Learning nanobody design against a histidine phosphatase family protein

The target is a histidine phosphatase family protein: MSSLIKSAWIALVLLVCHPAFSAPEQLYLFRHSEKQTGSNPYLTEQGQARAEYLVSLVNIYPHITLYSSNYNRTLSTAAPLAAYFNIKTITYNAADLTALKNQLLAQDGVVVVIGHSNTTPQLASLLSNQAIENMDEEQYGHYYLLNKLEDGNYRSKLRTMDF

The starting nanobody, numbered sequentially along its chain: EVQLVESGGGLVQPGGSLRLSCAASGFNFGYRFMYWVRQAPGKGLEWVSEILIFLGTTKYPQSVRGRFTISRDNAKNTLYLQMNSLRPEDTAVYYCAKRLVGSVGGDPPEIELVRGQGTLVTVSS

The predicted pose of the binder on its target:
Amino acid sequence: MSSLIKSAWIALVLLVCHPAFSAPEQLYLFRHSEKQTGSNPYLTEQGQARAEYLVSLVNIYPHITLYSSNYNRTLSTAAPLAAYFNIKTITYNAADLTALKNQLLAQDGVVVVIGHSNTTPQLASLLSNQAIENMDEEQYGHYYLLNKLEDGNYRSKLRTMDF
Amino acid sequence: EVQLVESGGGLVQPGGSLRLSCAASGFNFGYRFMYWVRQAPGKGLEWVSEILIFLGTTKYPQSVRGRFTISRDNAKNTLYLQMNSLRPEDTAVYYCAKRLVGSVGGDPPEIELVRGQGTLVTVSS
């Protein structure tokens, strides 16, 4: 009698295959580092030093996923991270932040995104549903750290580099 | 103007030691990746050490691991290479280097370097 009840309960236990967990635990949103003047400029010496410094902000993680818009200044800012982690930089279209948001939310773990003074706060706002303070064009030392909350939403916090 | 000036090379017997120095100026040394690379006669450049100055983390290829030590003195903006247990195959011009400003990397990722004039190390009996 007890074995039939146990067998019936075991047979009613269904393995539910959930989708692979998606959405990053954290996102680091940086603007490109200090740049030269002109069309599609490269970094300055100061900008290169800052780009290499970014490694120190995320080197505690065993792995990251790295995104950059397709400009010399953003690719150059991403390059030290790509080399440190031995990973490719994934390029995105800065004109379509909704598409970028959807790509980012399909990742897991820690994601790093290199963008621009106008698009970086817009992306932080899209991901967190927060009103996000504008970046000053002359401010290269700020970034947004987004942490996933228990409800799956993100909270964005403005951080300052010790650079 | 960026300057990297190597010194400390010379003639040394196998099993001997040398310490190379690199005086750096014209850039923010404290936050950079820095390198020693070498070029043996008739060969291409070979990477022999890397340091991330801010963290002090280091990397070495197998050919020099345990024998060579990269270090720095931030107060002097100076990079060092301590070379121990030297072998004839370590004979080369040694260069101090940093990453090229604005390098965008590649697929696969590449590290482009800017180097100094070099210092000659000869290991011979």
């Amino acid at each position: 009698m007890s074995s039939l009840i146990k067998s019936a309960w075991i047979a009613l236990v269904l393995l539910v295959c959930h989708p692979a967990f998606s959405a990053p635990e954290q996102l680091y949103l940086f603007r490109h580092s200090e740049k030269q003047t002109g069309s599609n400029p490269y970094l300055t010496e100061q900008g290169q030093a800052r780009a290499e410094y970014l490694v120190s902000l995320v080197n505690i993680y065993p792995h990251i996923t790295l995104y950059s818009s397709n400009y010399n200044r953003t690719l150059s800012t991403a390059a030290p991270l790509a080399a440190y982690f031995n990973i490719k930089t994934i390029t995105y279209n800065a004109a379509d932040l909704t598409a970028l948001k959807n790509q980012l939310l399909a990742q897991d773990g820690v994601v790093v995104v290199i963008g621009h003074s106008n698009t970086t706060p817009q992306l932080a706002s899209l991901l967190s549903n927060q009103a996000i303070e504008n970046m000053d064009e002359e401010q290269y030392g700020h970034y947004y750290l987004l942490n996933k909350l228990e409800d799956g939403n993100y909270r964005s916090k403005l951080r300052t580099m010790d650079f | 103007e960026v300057q990297l000036v190597e010194s400390g090379g010379g003639l040394v017997q196998p099993g001997g030691s040398l310490r190379l120095s690199c005086a750096a100026s014209g850039f923010n040394f404290g936050y950079r990746f820095m390198y020693w690379v070498r070029q043996a006669p008739g060969k291409g450049l070979e990477w022999v050490s890397e340091i991330l100055i801010f963290l002090g983390t280091t990397k070495y290829p197998q050919s020099v691991r345990g024998r060579f030590t990269i270090s720095r003195d931030n107060a002097k903006n100076t990079l060092y290479l301590q070379m121990n247990s030297l072998r004839p195959e370590d004979t080369a011009v040694y260069y101090c280097a940093k990453r090229l400003v604005g390098s965008v990397g590649g697929d696969p990722p590449e590290i482009e370097l800017v180097r100094g004039q070099g210092t000659l190390v000869t290991v011979s009996s």

All structures and outcomes here are predictions from computed models of the complex, not measurements.

What happens with the binder substitutions L55Q and P108G? L55, in CDR2, rests against target S56 and N59, while P108, in CDR3, has no steady partner.

Prediction: Predicted affinity rises sharply, and this mutant becomes the running best. Q55 stays against target S56 and hydrogen-bonds to its backbone and to N59. G108 only grazes the target, and binder V104 gains contact with target Y42. An amide probably suits this polar spot better than leucine, although the two substitutions are not tested separately.

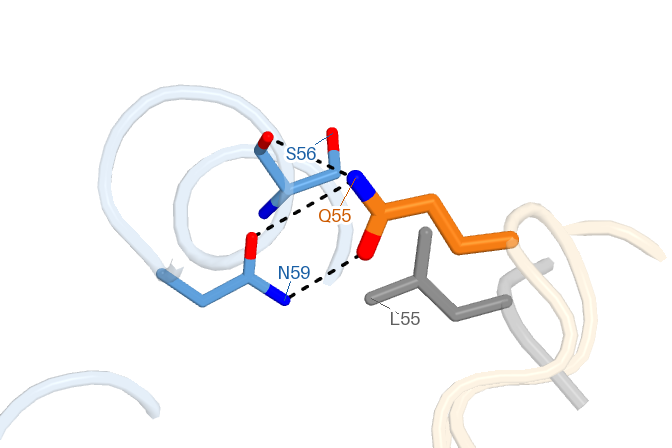
L55Q beside target S56 and N59, with the old side chain gray, the new one orange and target residues blue. In every panel, a dashed line is a polar contact in that particular model; the text goes by what most predictions agree on, which may be fewer bonds.

How does the running best respond to F54Y, L100A and G102L? F54 lies against target Y53, L100 brushes target Q48, and G102 skims target Y42, Q48 and S76.

Prediction: The mutant is far inferior by the score. It has no reliable placement on the target, so its contacts cannot show which substitution is responsible.

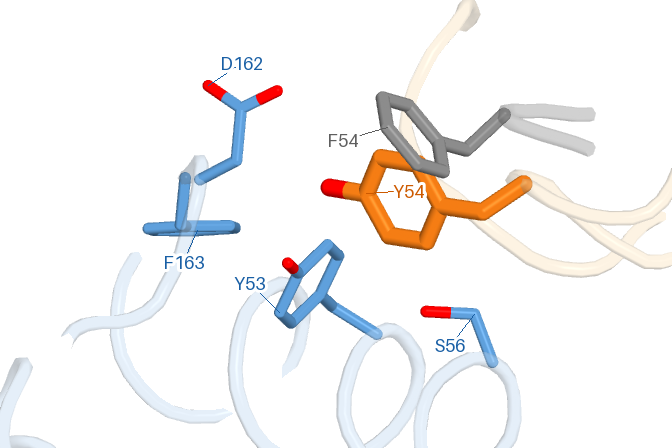
F54Y, overlaid on the earlier pose, with target Y53, S56, D162 and F163.

What about E50Y, G102D and G108E? All three old residues make only faint contact: E50 with target Y84, G102 with target Y42, Q48 and S76, and G108 with target A82, A83, I87 and K88.

Prediction: Predicted binding is greatly reduced, and no dependable pose emerges. Faint contact need not mean spare room, since glycine fits spaces and backbone shapes that other residues cannot, but the cause here is unresolved.

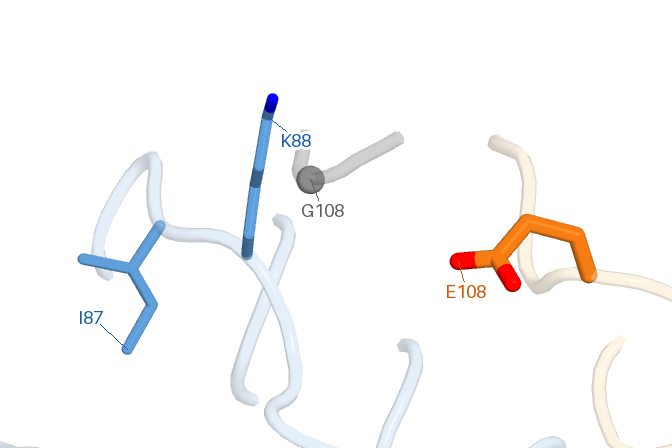
G108E, overlaid on the earlier pose, near target I87 and K88.

How does G102L fare when paired with T57V? T57 grazes target N59 and Y84, and G102 lies close to target Y42, Q48 and S76.

Prediction: Predicted affinity falls steeply, again without a trustworthy pose. Replacing G102 is common to this mutant and the previous two, which suggests that the loop tolerates a side chain there poorly.

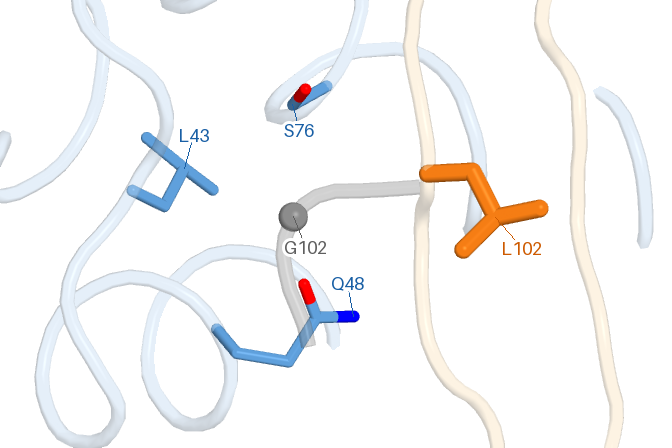
G102L, overlaid on the earlier pose, among target L43, Q48 and S76.

What follows from Q55T and V101P? Q55 hydrogen-bonds to target N59 and the S56 backbone, and V101 sits against target E45 and Q48.

Prediction: The modelled interface deteriorates badly. The binder shifts, T55 scarcely reaches its partners, P101 keeps only target E45, and binder V104 loses target Y42. Threonine may be too short to make glutamine's hydrogen bonds, though the proline could contribute too.

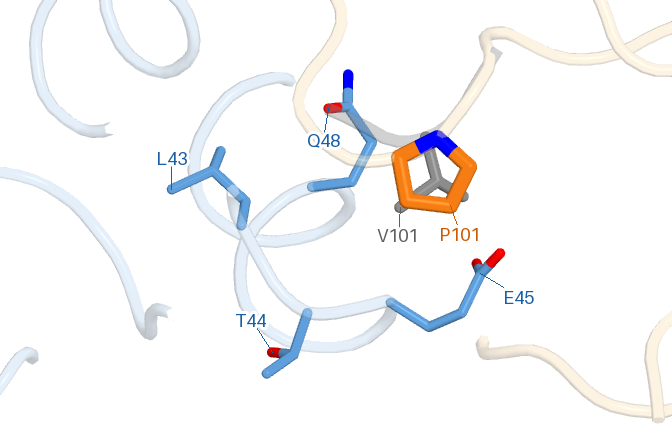
V101P with target L43, T44, E45 and Q48.

What do N28F, F54Y and D107Y do together? N28, in CDR1, touches target A49, F54 touches target Y53, and D107 touches target K88.

Prediction: Predicted binding is greatly improved, and all three join L55Q and P108G in the running best. F28 spreads over target E45, Q46 and A49. Y54 lies against target Y53 and S56 and hydrogen-bonds to both the backbone and side chain of target D162. Y107 covers target I87 and K88. Binder Y31, L52 and V104 also gain contact with target A49, V55 and S76, respectively. The new rings probably bury more surface while the Y54 hydroxyl adds a polar anchor, but the credit belongs to the set.

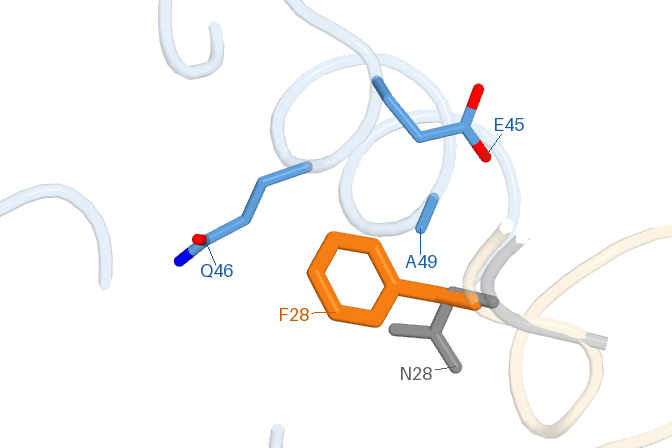
N28F beside target E45, Q46 and A49.

How does this running best take R99V, V101T and G102Q? R99 leans on target E52, V101 meets target E45 and Q48, and the G102 backbone now hydrogen-bonds to target Q48 and S76.

Prediction: The combination is expected to hurt severely, and its position on the target is uncertain. This fits a need for glycine at 102, although the other two substitutions also alter contacting residues.

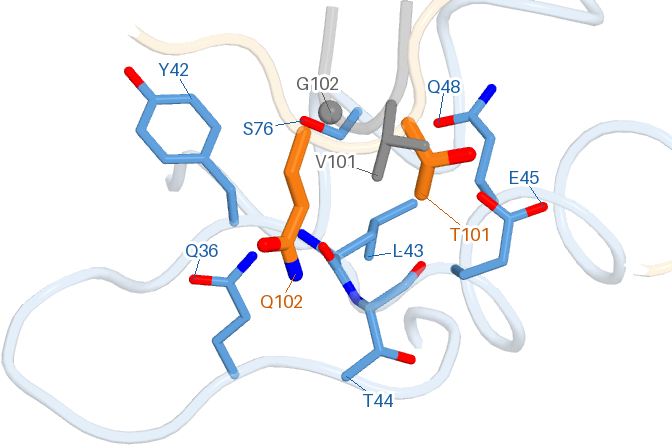
V101T and G102Q, overlaid on the earlier pose, with target residues including Y42, E45, Q48 and S76.

What if CDR3 instead carries V101P, V104L and G108P? V101 contacts target E45 and Q48, V104 contacts target L75 and S76, and G108 brushes target A83 and N86.

Prediction: Predicted binding is essentially unchanged, so the running best stays. P101 and L104 keep the same partners, and P108 has no steady one. Binder K98 gains a salt bridge to target E45, while binder G102, Y107 and I111 lose their links to target S76, K88 and A83, respectively. Proline is tolerated at 101 here, which points toward Q55T in the earlier V101P mutant, though the backgrounds differ.

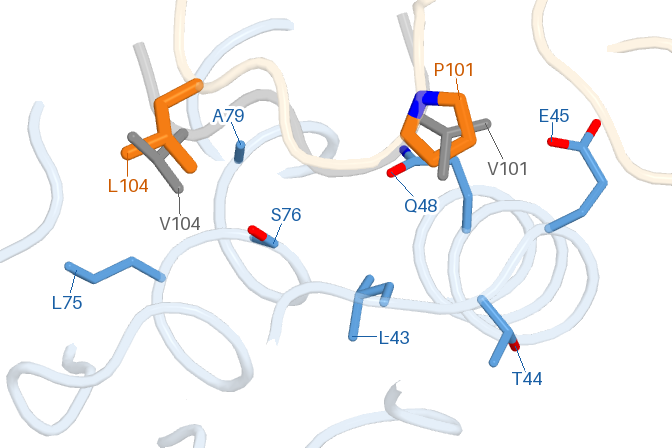
V104L and V101P with target residues including E45, Q48, L75 and S76.

What is the effect of Y31K, Q55S and Y107L? Y31 nestles against target A49, Y53 and F163, Q55 hydrogen-bonds to target S56 and N59, and Y107 covers target I87 and K88.

Prediction: Predicted affinity falls a long way. K31 retains only target F163, S55 just grazes target N59, and L107 moves to target N86. Binder F27, F28 and F33 also lose contacts, though L52 picks up target Y84. Losing the broad rings and glutamine's reach plausibly loosens all three loops.

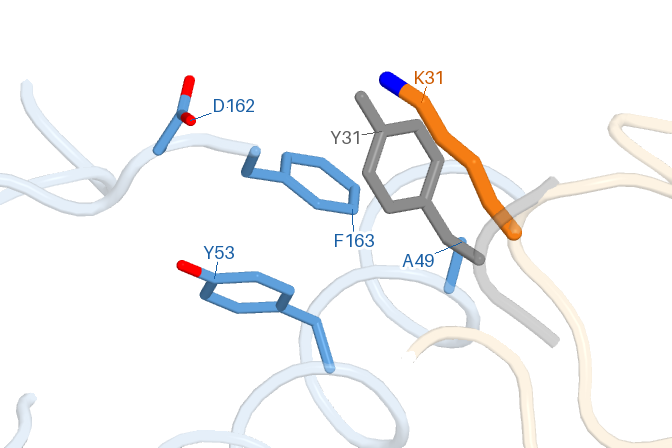
Y31K with target A49, Y53, D162 and F163.

Where do R32N, Y54L and R99H lead? R32 forms salt bridges with target E45 and E52, Y54 touches target Y53 and S56 and bonds to D162, and R99 rests on target E52.

Prediction: By the score this mutant is far inferior, and it finds no convincing pose. Asparagine cannot form salt bridges and leucine has no hydroxyl, so lost polar pairing is a likely cause.

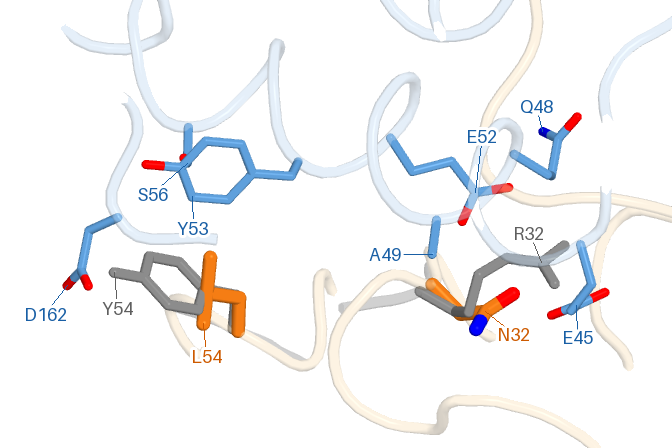
Y54L and R32N, overlaid on the earlier pose, with target residues including E45, E52, Y53 and D162.

And R32Q, F33Y and Y54V? R32 pairs with target E45 and E52, and Y54 with target D162. F33 sits against target E52, V55 and Y84, with its backbone hydrogen-bonded to E52.

Prediction: Predicted binding is strongly reduced, with no reliable complex to inspect. As in the previous mutant, the charge at 32 and the tyrosine at 54 disappear together, so F33Y itself cannot be judged.

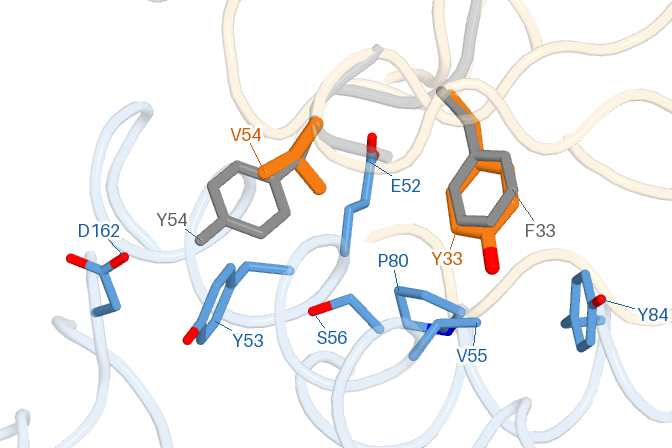
F33Y and Y54V, overlaid on the earlier pose, with target residues including E52, Y53, V55, Y84 and D162.

What comes of Y54F, T57L and Y107S? Y54 contacts target Y53, S56 and D162, T57 skims target N59 and Y84, and Y107 lies over target I87 and K88.

Prediction: The modelled interface deteriorates. F54 keeps only target Y53. L57 settles against target N59 and Y84, and S107 touches target A83 and hydrogen-bonds to N86. These new contacts apparently do not repay the loss of the hydroxyl at 54 and the ring at 107.

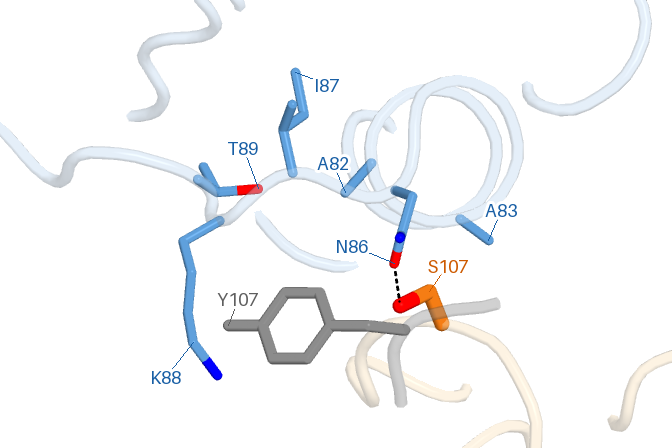
Y107S with target residues including A83, N86, I87 and K88.

How about changing two lysines, with K59T and K98E? K59 lies against target Y84 and hydrogen-bonds to its backbone, while K98 only just reaches target E45.

Prediction: The pair is expected to hurt greatly, and the pose is left unresolved. Threonine may fall short of the target's Y84 backbone, and a glutamate at 98 may repel target E45.

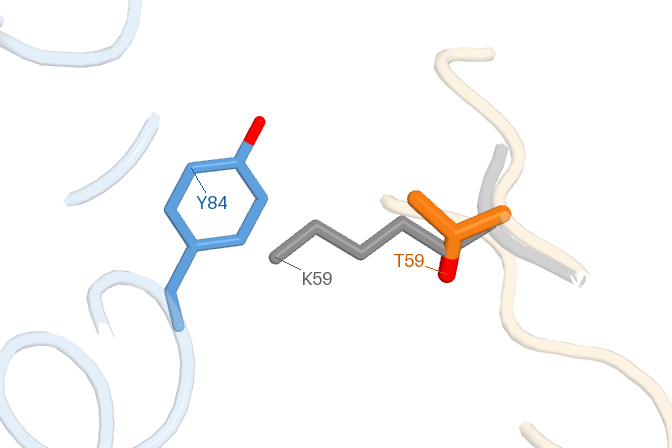
K59T, overlaid on the earlier pose, beside target Y84.

What happens when CDR2 takes I53V, Y54F and Q55L? I53 has no lasting target contact, Y54 hydrogen-bonds to target D162, and Q55 to target S56 and N59.

Prediction: Predicted affinity falls sharply, and no pose is dependable. Positions 54 and 55 return to their starting residues, whose side chains cannot make those hydrogen bonds. That probably matters, although I53V could also affect the loop's shape.

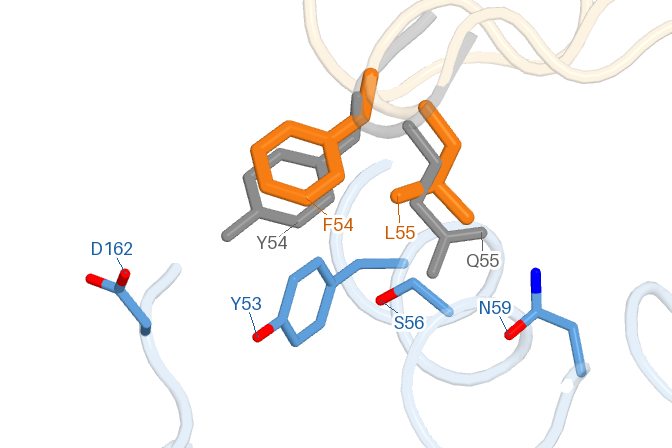
Y54F and Q55L with target Y53, S56, N59 and D162.

What if Y54 stays and Q55L comes with R99L? Q55 bonds to target S56 and N59, and R99 contacts target E52.

Prediction: This mutant is also far inferior by the score and lacks a credible placement. Both leucines replace polar residues facing polar partners, a plausible mismatch at either position.

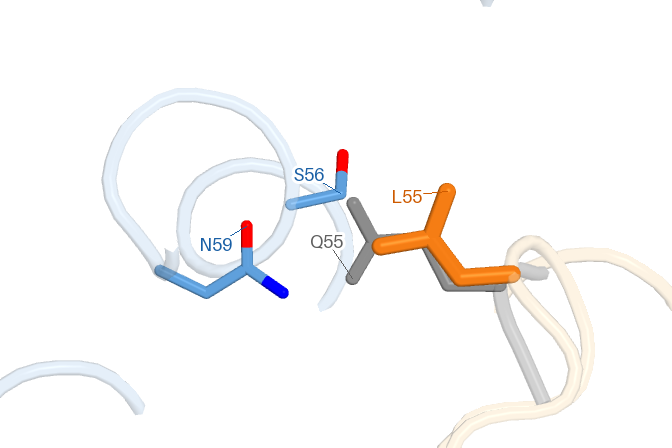
Q55L beside target S56 and N59.

What do the larger side chains of Y31W and S103M bring? Y31 touches target A49, Y53 and F163, and S103 grazes target Q48, S76 and A79.

Prediction: Predicted binding is reduced. W31 keeps target Y53 and F163 but loses A49. The M103 backbone hydrogen-bonds to target S76, while binder V104 loses contact with that serine. Tryptophan may fit this patch less closely than tyrosine, though methionine could share the blame.

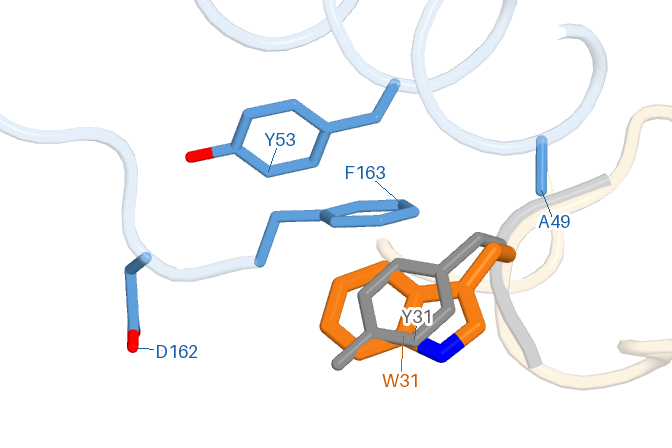
Y31W with target A49, Y53, D162 and F163.

What about the smaller side chains of Y31A and F33A? The Y31 ring meets target A49, Y53 and F163, and the F33 ring meets target E52, V55 and Y84.

Prediction: Trimming both is expected to hurt badly, and no firm pose results. Methyl groups probably cannot fill the space that the rings occupy along the target helix.

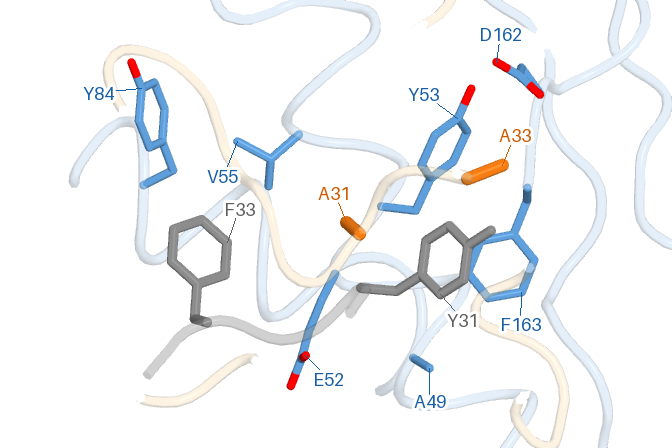
Y31A and F33A, overlaid on the earlier pose, with target residues including A49, Y53, V55, Y84 and F163.

How does Y31W fare alongside L52I and G108Y? Y31 contacts target A49, Y53 and F163, L52 rests on target V55 and S56, and G108 brushes target A83 and N86.

Prediction: Predicted affinity falls. W31 again misses target A49, I52 switches to target Y84, and Y108 finds no steady partner. Binder Y54 loses its bond to the side chain of target D162, and binder Y107 loses target K88. The altered shapes seem to unsettle neighboring contacts.

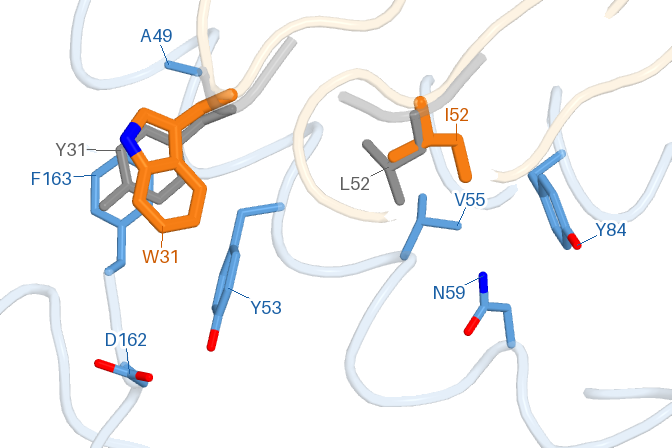
Y31W and L52I with target residues including A49, Y53, V55, Y84 and F163.

The best design overall carries N28F, F54Y, L55Q, D107Y and P108G. Its interface is modelled with confidence, and its predicted binding is greatly improved over the start.

Its sequence: EVQLVESGGGLVQPGGSLRLSCAASGFFFGYRFMYWVRQAPGKGLEWVSEILIYQGTTKYPQSVRGRFTISRDNAKNTLYLQMNSLRPEDTAVYYCAKRLVGSVGGYGPEIELVRGQGTLVTVSS

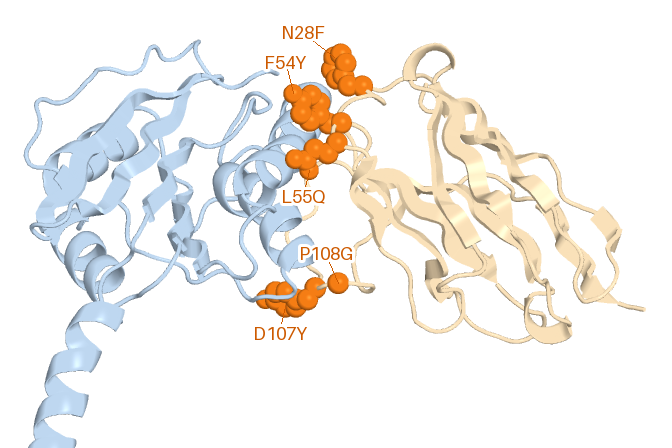
The whole final complex, with the target pale blue, the binder pale orange and side chains that differ from the start as orange spheres.

The predictions favor a binder that lays aromatic rings along the target helix running from E45 to S56. Binder F27 and F28 cover its E45 end, Y31 meets target A49, Y53 and F163, and F33 spans target V55 and Y84. Binder R32 supplies positive charge for target E45 and E52, with R99 alongside. In CDR2, the favored side chains reach hydrogen-bond partners: Y54 for target D162, Q55 for target S56 and N59, and K59 for the backbone of target Y84. Beside them, binder L52 adds nonpolar contact with target V55.

In CDR3, the predictions favor glycine at 102, its backbone close to target Q48 and S76, and tyrosine at 107 over target I87 and K88. Nonpolar residues at binder positions 101, 104 and 111 complete the surface, and proline at 101 and leucine at 104 appear tolerated.

The predictions disfavor mutants that add a side chain at binder position 102, remove the positive charge at 32, 59, 98 or 99, give up hydrogen bonding at 54 or 55, or replace the rings at 31, 33 or 107, even with a larger ring at 31. Because every mutant combines substitutions, these preferences are inferences, firmest where several mutants agree.